Interviewer: The target is an acetyltransferase from Gammaproteobacteria, or possibly one domain of it, and the binder is an 80-residue minibinder.

Target sequence: MNFTHKKVTTSDKDFASLVQELNSSLRQITDDSGESSFSPDEFNSQLDGCMVVCLDNQPVACGVFRYFSDGVCELKRMYSKQPKAGAFILNLLEEFAISLGYHEAILSTRRVNLKAVRFYQRNGYKECAPYGKYIGVSRSICLSKPLSPSQST

Starting binder sequence: MQQQQDEEEERRILRAIEILDRIHARRFQASLRRIEVLERRGDRRRLAIVERRYYRDVRRWDRIFDYLFERLDRVRRRLQ

The two are predicted to dock like this:
């Protein structure tokens, strides 16, 4: 399977299309699309990253990280509709975040979204203390992963 | 009198949320560990059973917390 990828902004049309699919998927699971938790207008190209992955020139996965605090980024709008594309883009976003100086990634998802929870746990994420607006929101689980360069020097 | 009763109710609701959140987190993590084990073993029959229980339990806990936060919101509006 030959994935290609591109760094984009949140105004990218392929990203927007995949986010609409994500919103539909989340409504079926949680009755909430998650749209209110992320604003594309707040994308900061100096601190944030947005990526799209394609297969045969078709967008199949997307994701964003944004600045949360010094050294910590938050994953948002993660979506994949192709086997293995989710892990592929997650790894790319993590490496991109590392290149910007982040050493930790955090995220939140609904506990009812078991597919997402299992996905992140398989990729090294562990439950962490609730953060930000998720403090006291028991229907959501917060997950984190330390990010470290894989380079040898 | 009413304000003091409302302040006591707020504290009771907050304490209940704190206690139940810890219980929920422990049970949720235990369920995830069992799901992971069954997935690695390829035990699809038991995995399906545990996954159905997982969804039922998550929905039950969501209802519990929805109720508690609704009560909390009502008390806090009275205290404004």
């Amino acid at each position: 399977m030959n994935f290609t990828h591109k760094k984009v902004t949140t105004s990218d049309k392929d990203f927007a299309s995949l986010v609409q699919e994500l919103n539909s998927s989340l409504r079926q699971i949680t009755d909430d699309s998650g749209e209110s938790s992320f604003s594309p207008d707040e994308f900061n190209s100096q601190l944030d990253g947005c990526m799209v992955v394609c297969l045969d020139n078709q967008p199949v996965a997307c994701g964003v990280f944004r600045y949360f605090s010094d050294g910590v980024c938050e994953l948002k709008r993660m979506y994949s509709k192709q086997p293995k594309a989710g892990a592929f883009i997650l790894n790319l976003l993590e490496e991109f975040a590392i290149s910007l100086g982040y050493h930790e990634a955090i995220l939140s998802t609904r506990r009812v979204n078991l597919k997402a929870v299992r996905f992140y746990q398989r990729n090294g994420y562990k439950e962490c203390a609730p953060y930000g607006k998720y403090i006291g929101v028991s229907r959501s689980i917060c997950l984190s992963k330390p990010l470290s360069p894989s380079q040898s020097t | 009198m009413q304000q003091q009763q409302d302040e006591e109710e707020e504290r009771r609701i907050l304490r209940a949320i704190e206690i139940l959140d810890r219980i929920h987190a422990r049970r949720f993590q235990a369920s995830l560990r069992r799901i992971e084990v069954l997935e690695r073993r390829g035990d699809r029959r038991r995995l399906a059973i545990v996954e159905r229980r997982y969804y039922r339990d998550v929905r039950r806990w969501d209802r519990i917390f929805d109720y508690l936060f609704e009560r909390l919101d009502r008390v806090r509006r009275r205290l404004q």

Where do they meet?

Designer: At a helical stretch of the target carrying L114, V117, R118, Q121 and R122, and at loops carrying R111, V112, E127, G136, S138 and R139. The site mixes hydrophobic side chains with positively charged arginines. Every structure and outcome here is a computer prediction, not a measurement.

The binder's first helix puts H24 and F28 against the target's R111, L32 against V117, and I35 against L114 and R118, while E39 pairs with R118 and R122. Its second helix runs from E51, beside the target's L114 and R118, to F65 and F69, which rest on S138 and G136.

Interviewer: Each design makes one change to the best binder so far, the parent sequence. What does L to I at position 32 do to the interaction?

Designer: It is predicted to loosen it. Leucine here, in the first helix, rests against the target's V117, whereas with isoleucine the binder cannot be placed reliably. The two are equally large and both hydrophobic, but isoleucine branches closer to the backbone, so shape may matter. L32 stays.

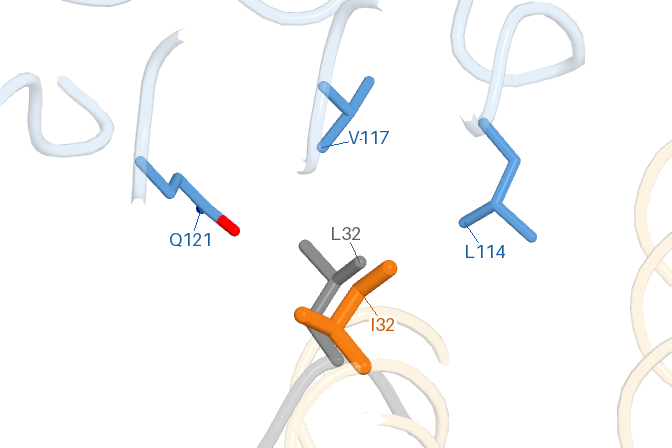
L to I at position 32 near the target's L114, V117 and Q121, with the old side chain gray, the new one orange and target residues blue. Only one of the repeated predictions is pictured each time, with dashes for its possible hydrogen bonds; only those that persist from model to model count as bonds in the text.

Interviewer: Would F to W at position 28 make it bind any differently from the parent sequence?

Designer: Yes, more weakly, by prediction. F28 in the first helix lies against the target's R111. Tryptophan keeps that contact and also reaches V117 and I141. Elsewhere, binder D62 meets target R139, while binder Q29 stops leaning on target E127. The contacts don't clearly explain the decline, but touching more of the target need not mean fitting better. F28 is kept.

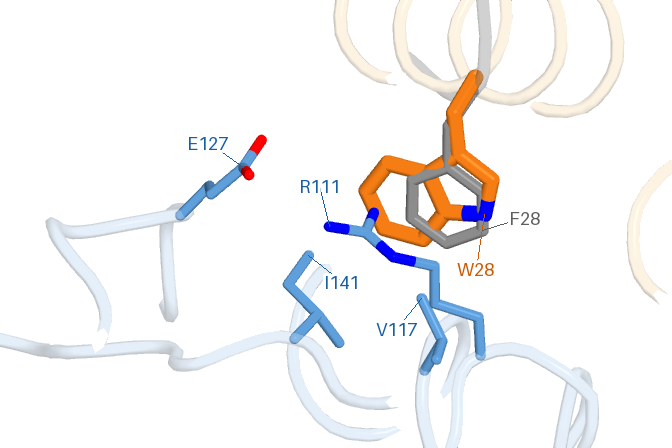
F to W at position 28, with the target's R111, V117, E127 and I141.

Interviewer: Is L to H at position 32 expected to enhance or reduce affinity?

Designer: It is expected to reduce it greatly. Leucine's contact with the target's V117 gives way to an uncertain binding arrangement. A flat, polar ring is probably a poor partner for valine's hydrocarbon surface, and the change is dropped.

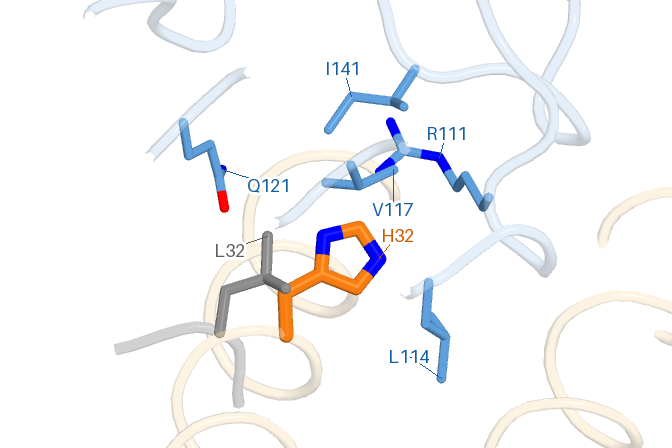
L to H at position 32, with the target's R111, L114, V117, Q121 and I141.

Interviewer: What is the expected outcome of H to R at position 24?

Designer: Binding is likely improved over the parent sequence. Like histidine, this first-helix arginine touches the target's R111 and S138, but it adds a hydrogen bond to the S138 backbone. Its longer reach may be worth the cost of bringing a positive charge near R111.

Other contacts shift too. Binder E36 forms a salt bridge with target R118, and binder D62 meets R139. The binder also gives up D21's hydrogen bond to S138, Q29's packing against E127 and Y54's against R111. R24 is carried forward.

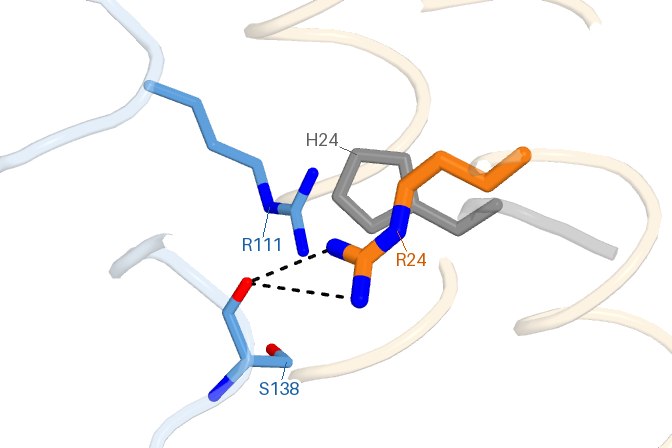
H to R at position 24, with the target's R111 and S138.

Interviewer: Is the interaction likely to be reinforced by L to Q at position 32?

Designer: No, it is likely undermined severely. No dependable placement emerges to compare with leucine's seat on the target's V117. Glutamine suits helices well, so the trouble is more plausibly its polar amide at a hydrophobic spot. Leucine remains.

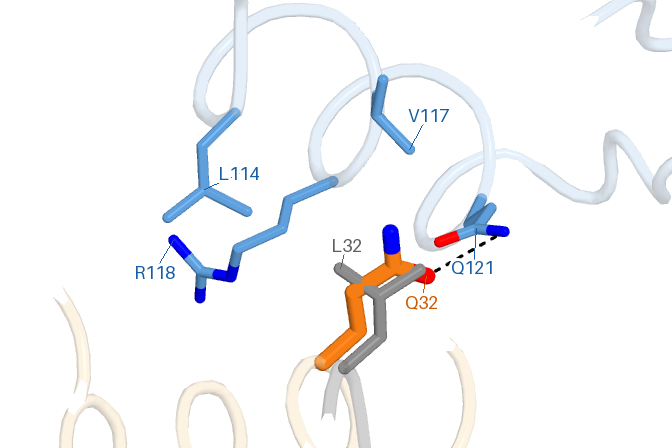
L to Q at position 32, with the target's L114, V117, R118 and Q121.

Interviewer: What does R to D at position 33 do to the interaction?

Designer: It tightens the modelled interaction. Neither residue at this first-helix position holds a lasting contact with the target, and the binder loses Q29's hydrogen bond to target E127 and V58's contact with target V112. The contacts therefore don't explain the gain. Replacing a positive charge with a negative one may suit an arginine-rich site from a distance. D33 joins R24 in the parent sequence.

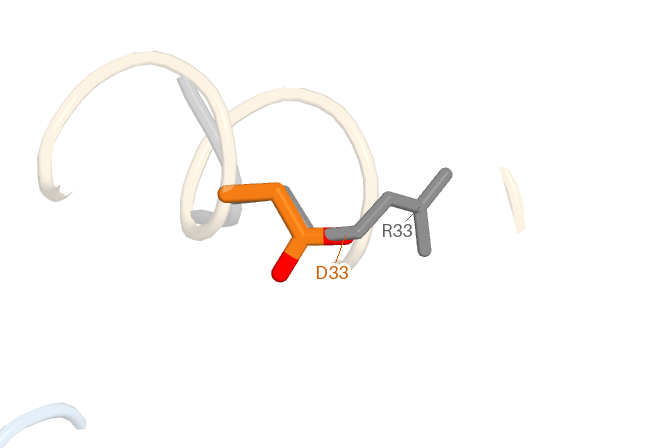
R to D at position 33, with no target residue near enough to draw.

Interviewer: Would E to L at position 36 alter binding?

Designer: Yes, it is predicted to be weaker. From the first helix, E36 forms salt bridges with the target's R118 and R122, while leucine only lies against R122. Hydrophobic contact apparently cannot replace the charge pairing, and E36 stays.

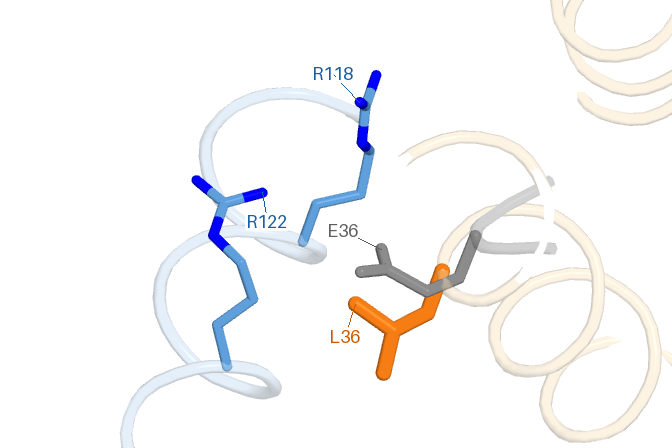
E to L at position 36, with the target's R118 and R122.

Interviewer: Should we expect A to V at position 25 to raise or lower affinity?

Designer: We should expect lower affinity. Alanine in the first helix only grazes the target's E127, and valine presses against it. Putting a larger nonpolar group beside a carboxylate may be unfavorable, and valine is also less suited to a helix. The parent sequence keeps A25.

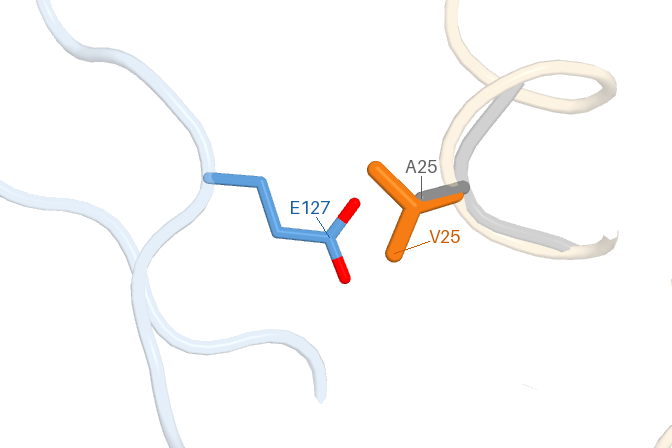
A to V at position 25, with the target's E127.

Interviewer: How is E to K at position 36 expected to compare with the parent sequence?

Designer: Binding is likely impaired. Lysine touches the target's R118, but glutamate's salt bridges to R118 and R122 are gone. Since neutral and positive replacements both fall short, the negative charge seems to be what counts. E36 is retained.

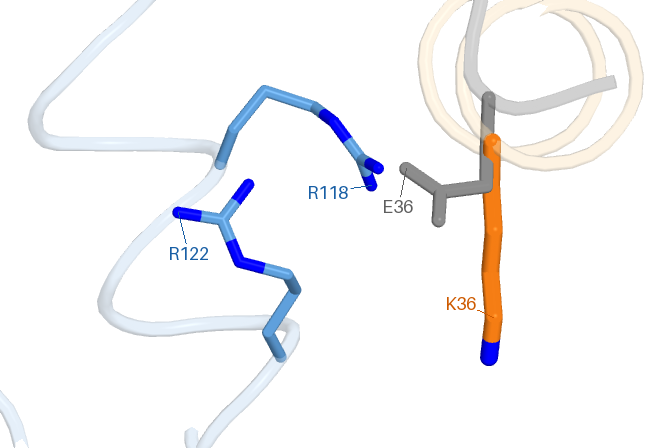
E to K at position 36, with the target's R118 and R122.

Interviewer: Is I to M at position 35 likely to reinforce the interaction?

Designer: Yes, it likely does. Methionine preserves isoleucine's contacts from the first helix to the target's L114 and R118, and its backbone now takes a hydrogen bond from R118. The flexible, unbranched side chain may let that arginine settle more comfortably. Binder F28 loses touch with target R111, but the design still comes out ahead, and M35 is carried forward.

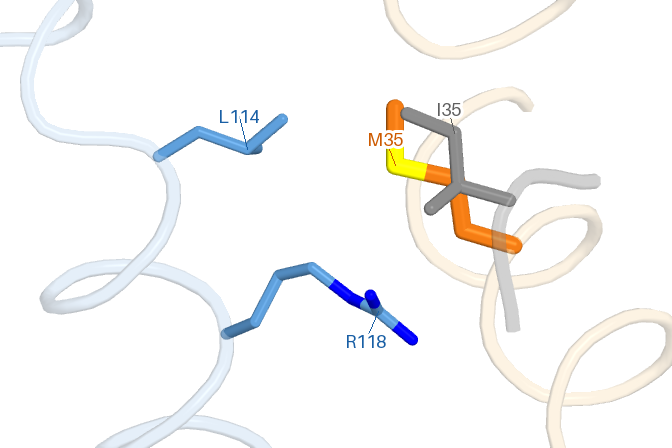
I to M at position 35, with the target's L114 and R118.

Interviewer: What happens to the interaction with E to Q at position 7?

Designer: Nothing notable; the predicted interaction holds. This position lies early in the first helix, where neither side chain engages the target consistently, so its charge seems to matter little. The parent sequence is unchanged.

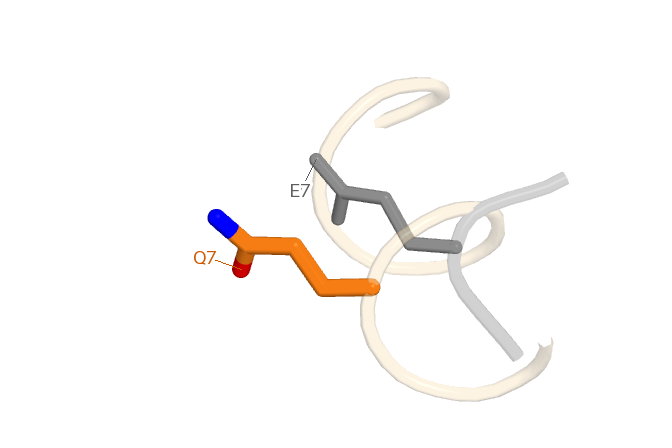
E to Q at position 7, with no target residue within drawing range.

Interviewer: Would the binder hold the target any differently with F to K at position 65?

Designer: Yes, far more weakly in the prediction. Both side chains reach from the second helix to the target's S138. With lysine, however, the binder's D62 and D66 lose the salt bridges they make to target R139 in the parent sequence, although binder F28 regains R111. The new positive charge may compete for those acids or repel R139, and losing the broad ring may also cost. F65 stays.

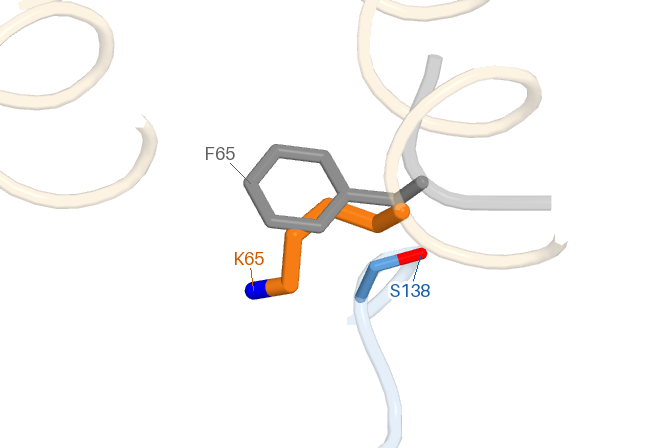
F to K at position 65, with the target's S138.

Interviewer: Is I to E at position 49 expected to enhance affinity or reduce it?

Designer: It is expected to do neither. This second-helix position has no persistent target contact before or after. Extra negative charge apparently doesn't help everywhere, and the change is not adopted.

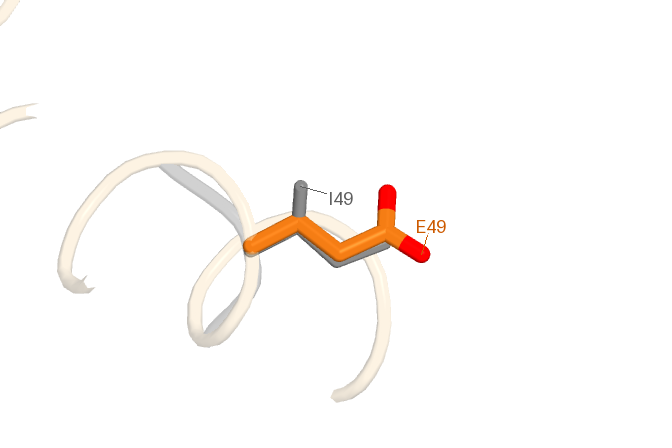
I to E at position 49, with no target residue close enough to show.

Interviewer: What binding outcome is expected for L to V at position 47?

Designer: It is likely comparable to the parent sequence. Either residue, in the second helix, just brushes the target's R118. Binder M35 loses its backbone hydrogen bond to that arginine without evident cost, which cautions against crediting that bond alone for methionine's advantage. L47 remains.

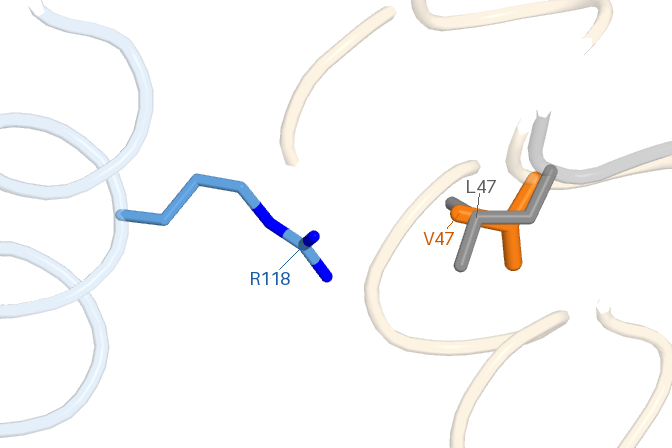
L to V at position 47, with the target's R118.

Interviewer: Is the interaction likely to be strengthened by V to S at position 58?

Designer: No, it is likely weakened. Valine in the second helix sits against the target's R111, whereas the smaller, polar serine only skims R111 and V112. Binder F28 and L32 gain contacts with target R111 and R118 respectively, but the binder loses M35's hydrogen bond to R118 and D62's salt bridge to R139. Valine's nonpolar bulk probably supports the fit against this loop, and it is kept.

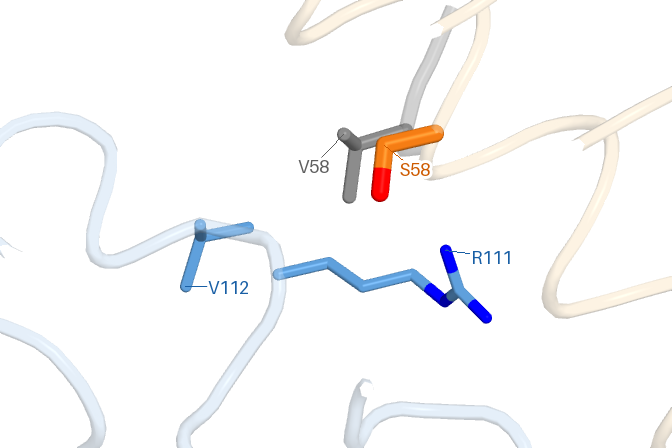
V to S at position 58, with the target's R111 and V112.

Interviewer: What does E to W at position 51 do to the interaction?

Designer: It is predicted to loosen it sharply. E51 in the second helix touches the target's L114 and forms a salt bridge with R118, and tryptophan keeps only the L114 contact. Binder M35 also loses its hold on R118, as does E36's salt bridge, while binder F28 returns to target R111. Removing the charge and adding bulk seems to disrupt the cluster around R118. E51 stays.

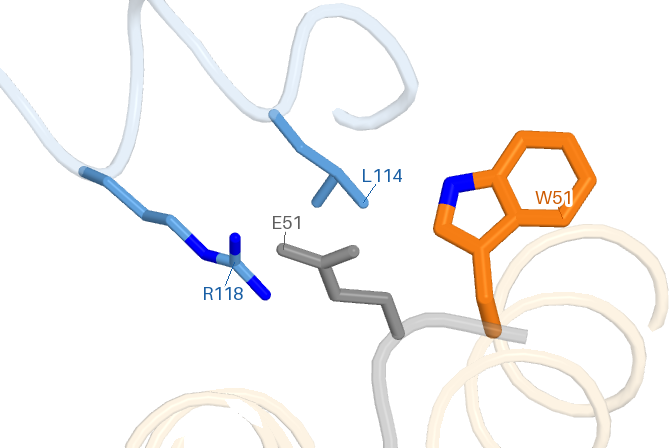
E to W at position 51, with the target's L114 and R118.

Interviewer: Would R to E at position 24 make any difference to binding?

Designer: Yes, it is expected to be much weaker. Arginine lies against the target's R111 and hydrogen-bonds to the S138 backbone. Glutamate might look a natural partner for R111, yet this design has no trustworthy bound arrangement. One possible reason is that its carboxylate cannot donate a hydrogen bond to a backbone carbonyl. R24 is retained.

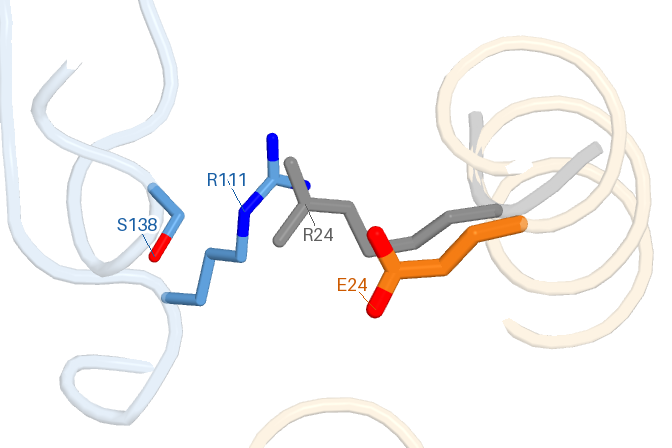
R to E at position 24, overlaid on the parent sequence's pose, with the target's R111 and S138.

Interviewer: Is L to K at position 32 expected to increase or decrease affinity?

Designer: A large decrease is expected. In this parent sequence, leucine nestles against the target's V117 and Q121, and with lysine the binder's position becomes uncertain. Burying a charge there is probably costly, consistent with the other polar replacements. L32 stays.

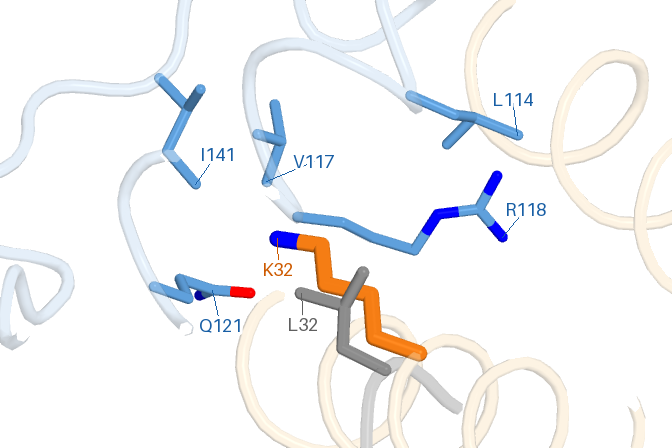
L to K at position 32, with the target's L114, V117, R118, Q121 and I141.

Interviewer: Which design is best overall?

Designer: The one combining H to R at position 24, R to D at position 33 and I to M at position 35. It is predicted to bind far better than the start, and its interface is modelled with confidence.

Final sequence: MQQQQDEEEERRILRAIEILDRIRARRFQASLDRMEVLERRGDRRRLAIVERRYYRDVRRWDRIFDYLFERLDRVRRRLQ

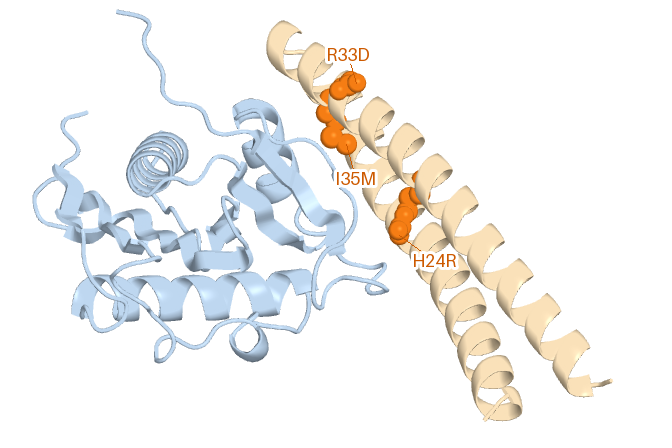
The whole final complex, with the target pale blue, the binder pale orange and side chains that differ from the start as orange spheres.

Interviewer: What does this target want from a binder?

Designer: The predictions favor a closely fitted hydrophobic patch bordered by acids. Against the target's helix, that means leucine at binder position 32 for V117, and methionine at 35 for L114 and R118. Glutamates at 36 and 51 pair with the target's R118, and E36 also reaches R122. Along the target's loops, the predictions favor arginine at binder position 24 for the S138 backbone, valine at 58 for R111 and phenylalanine at 65 for S138. Aspartate is preferred to arginine at 33, despite lacking a steady contact.

The binder's E39, D62 and D66 add salt bridges, Q29 and Y54 add hydrogen bonds, and Y55 and F69 add packing, though no design tests those positions.

The predictions argue most strongly against polar or charged residues at 32, glutamate at 24, tryptophan at 51 and lysine at 65. They also discourage isoleucine at 32, extra bulk at 25 or 28, serine at 58 and removing the acid at 36. Even among so many arginines, they favor negative charge only in particular places.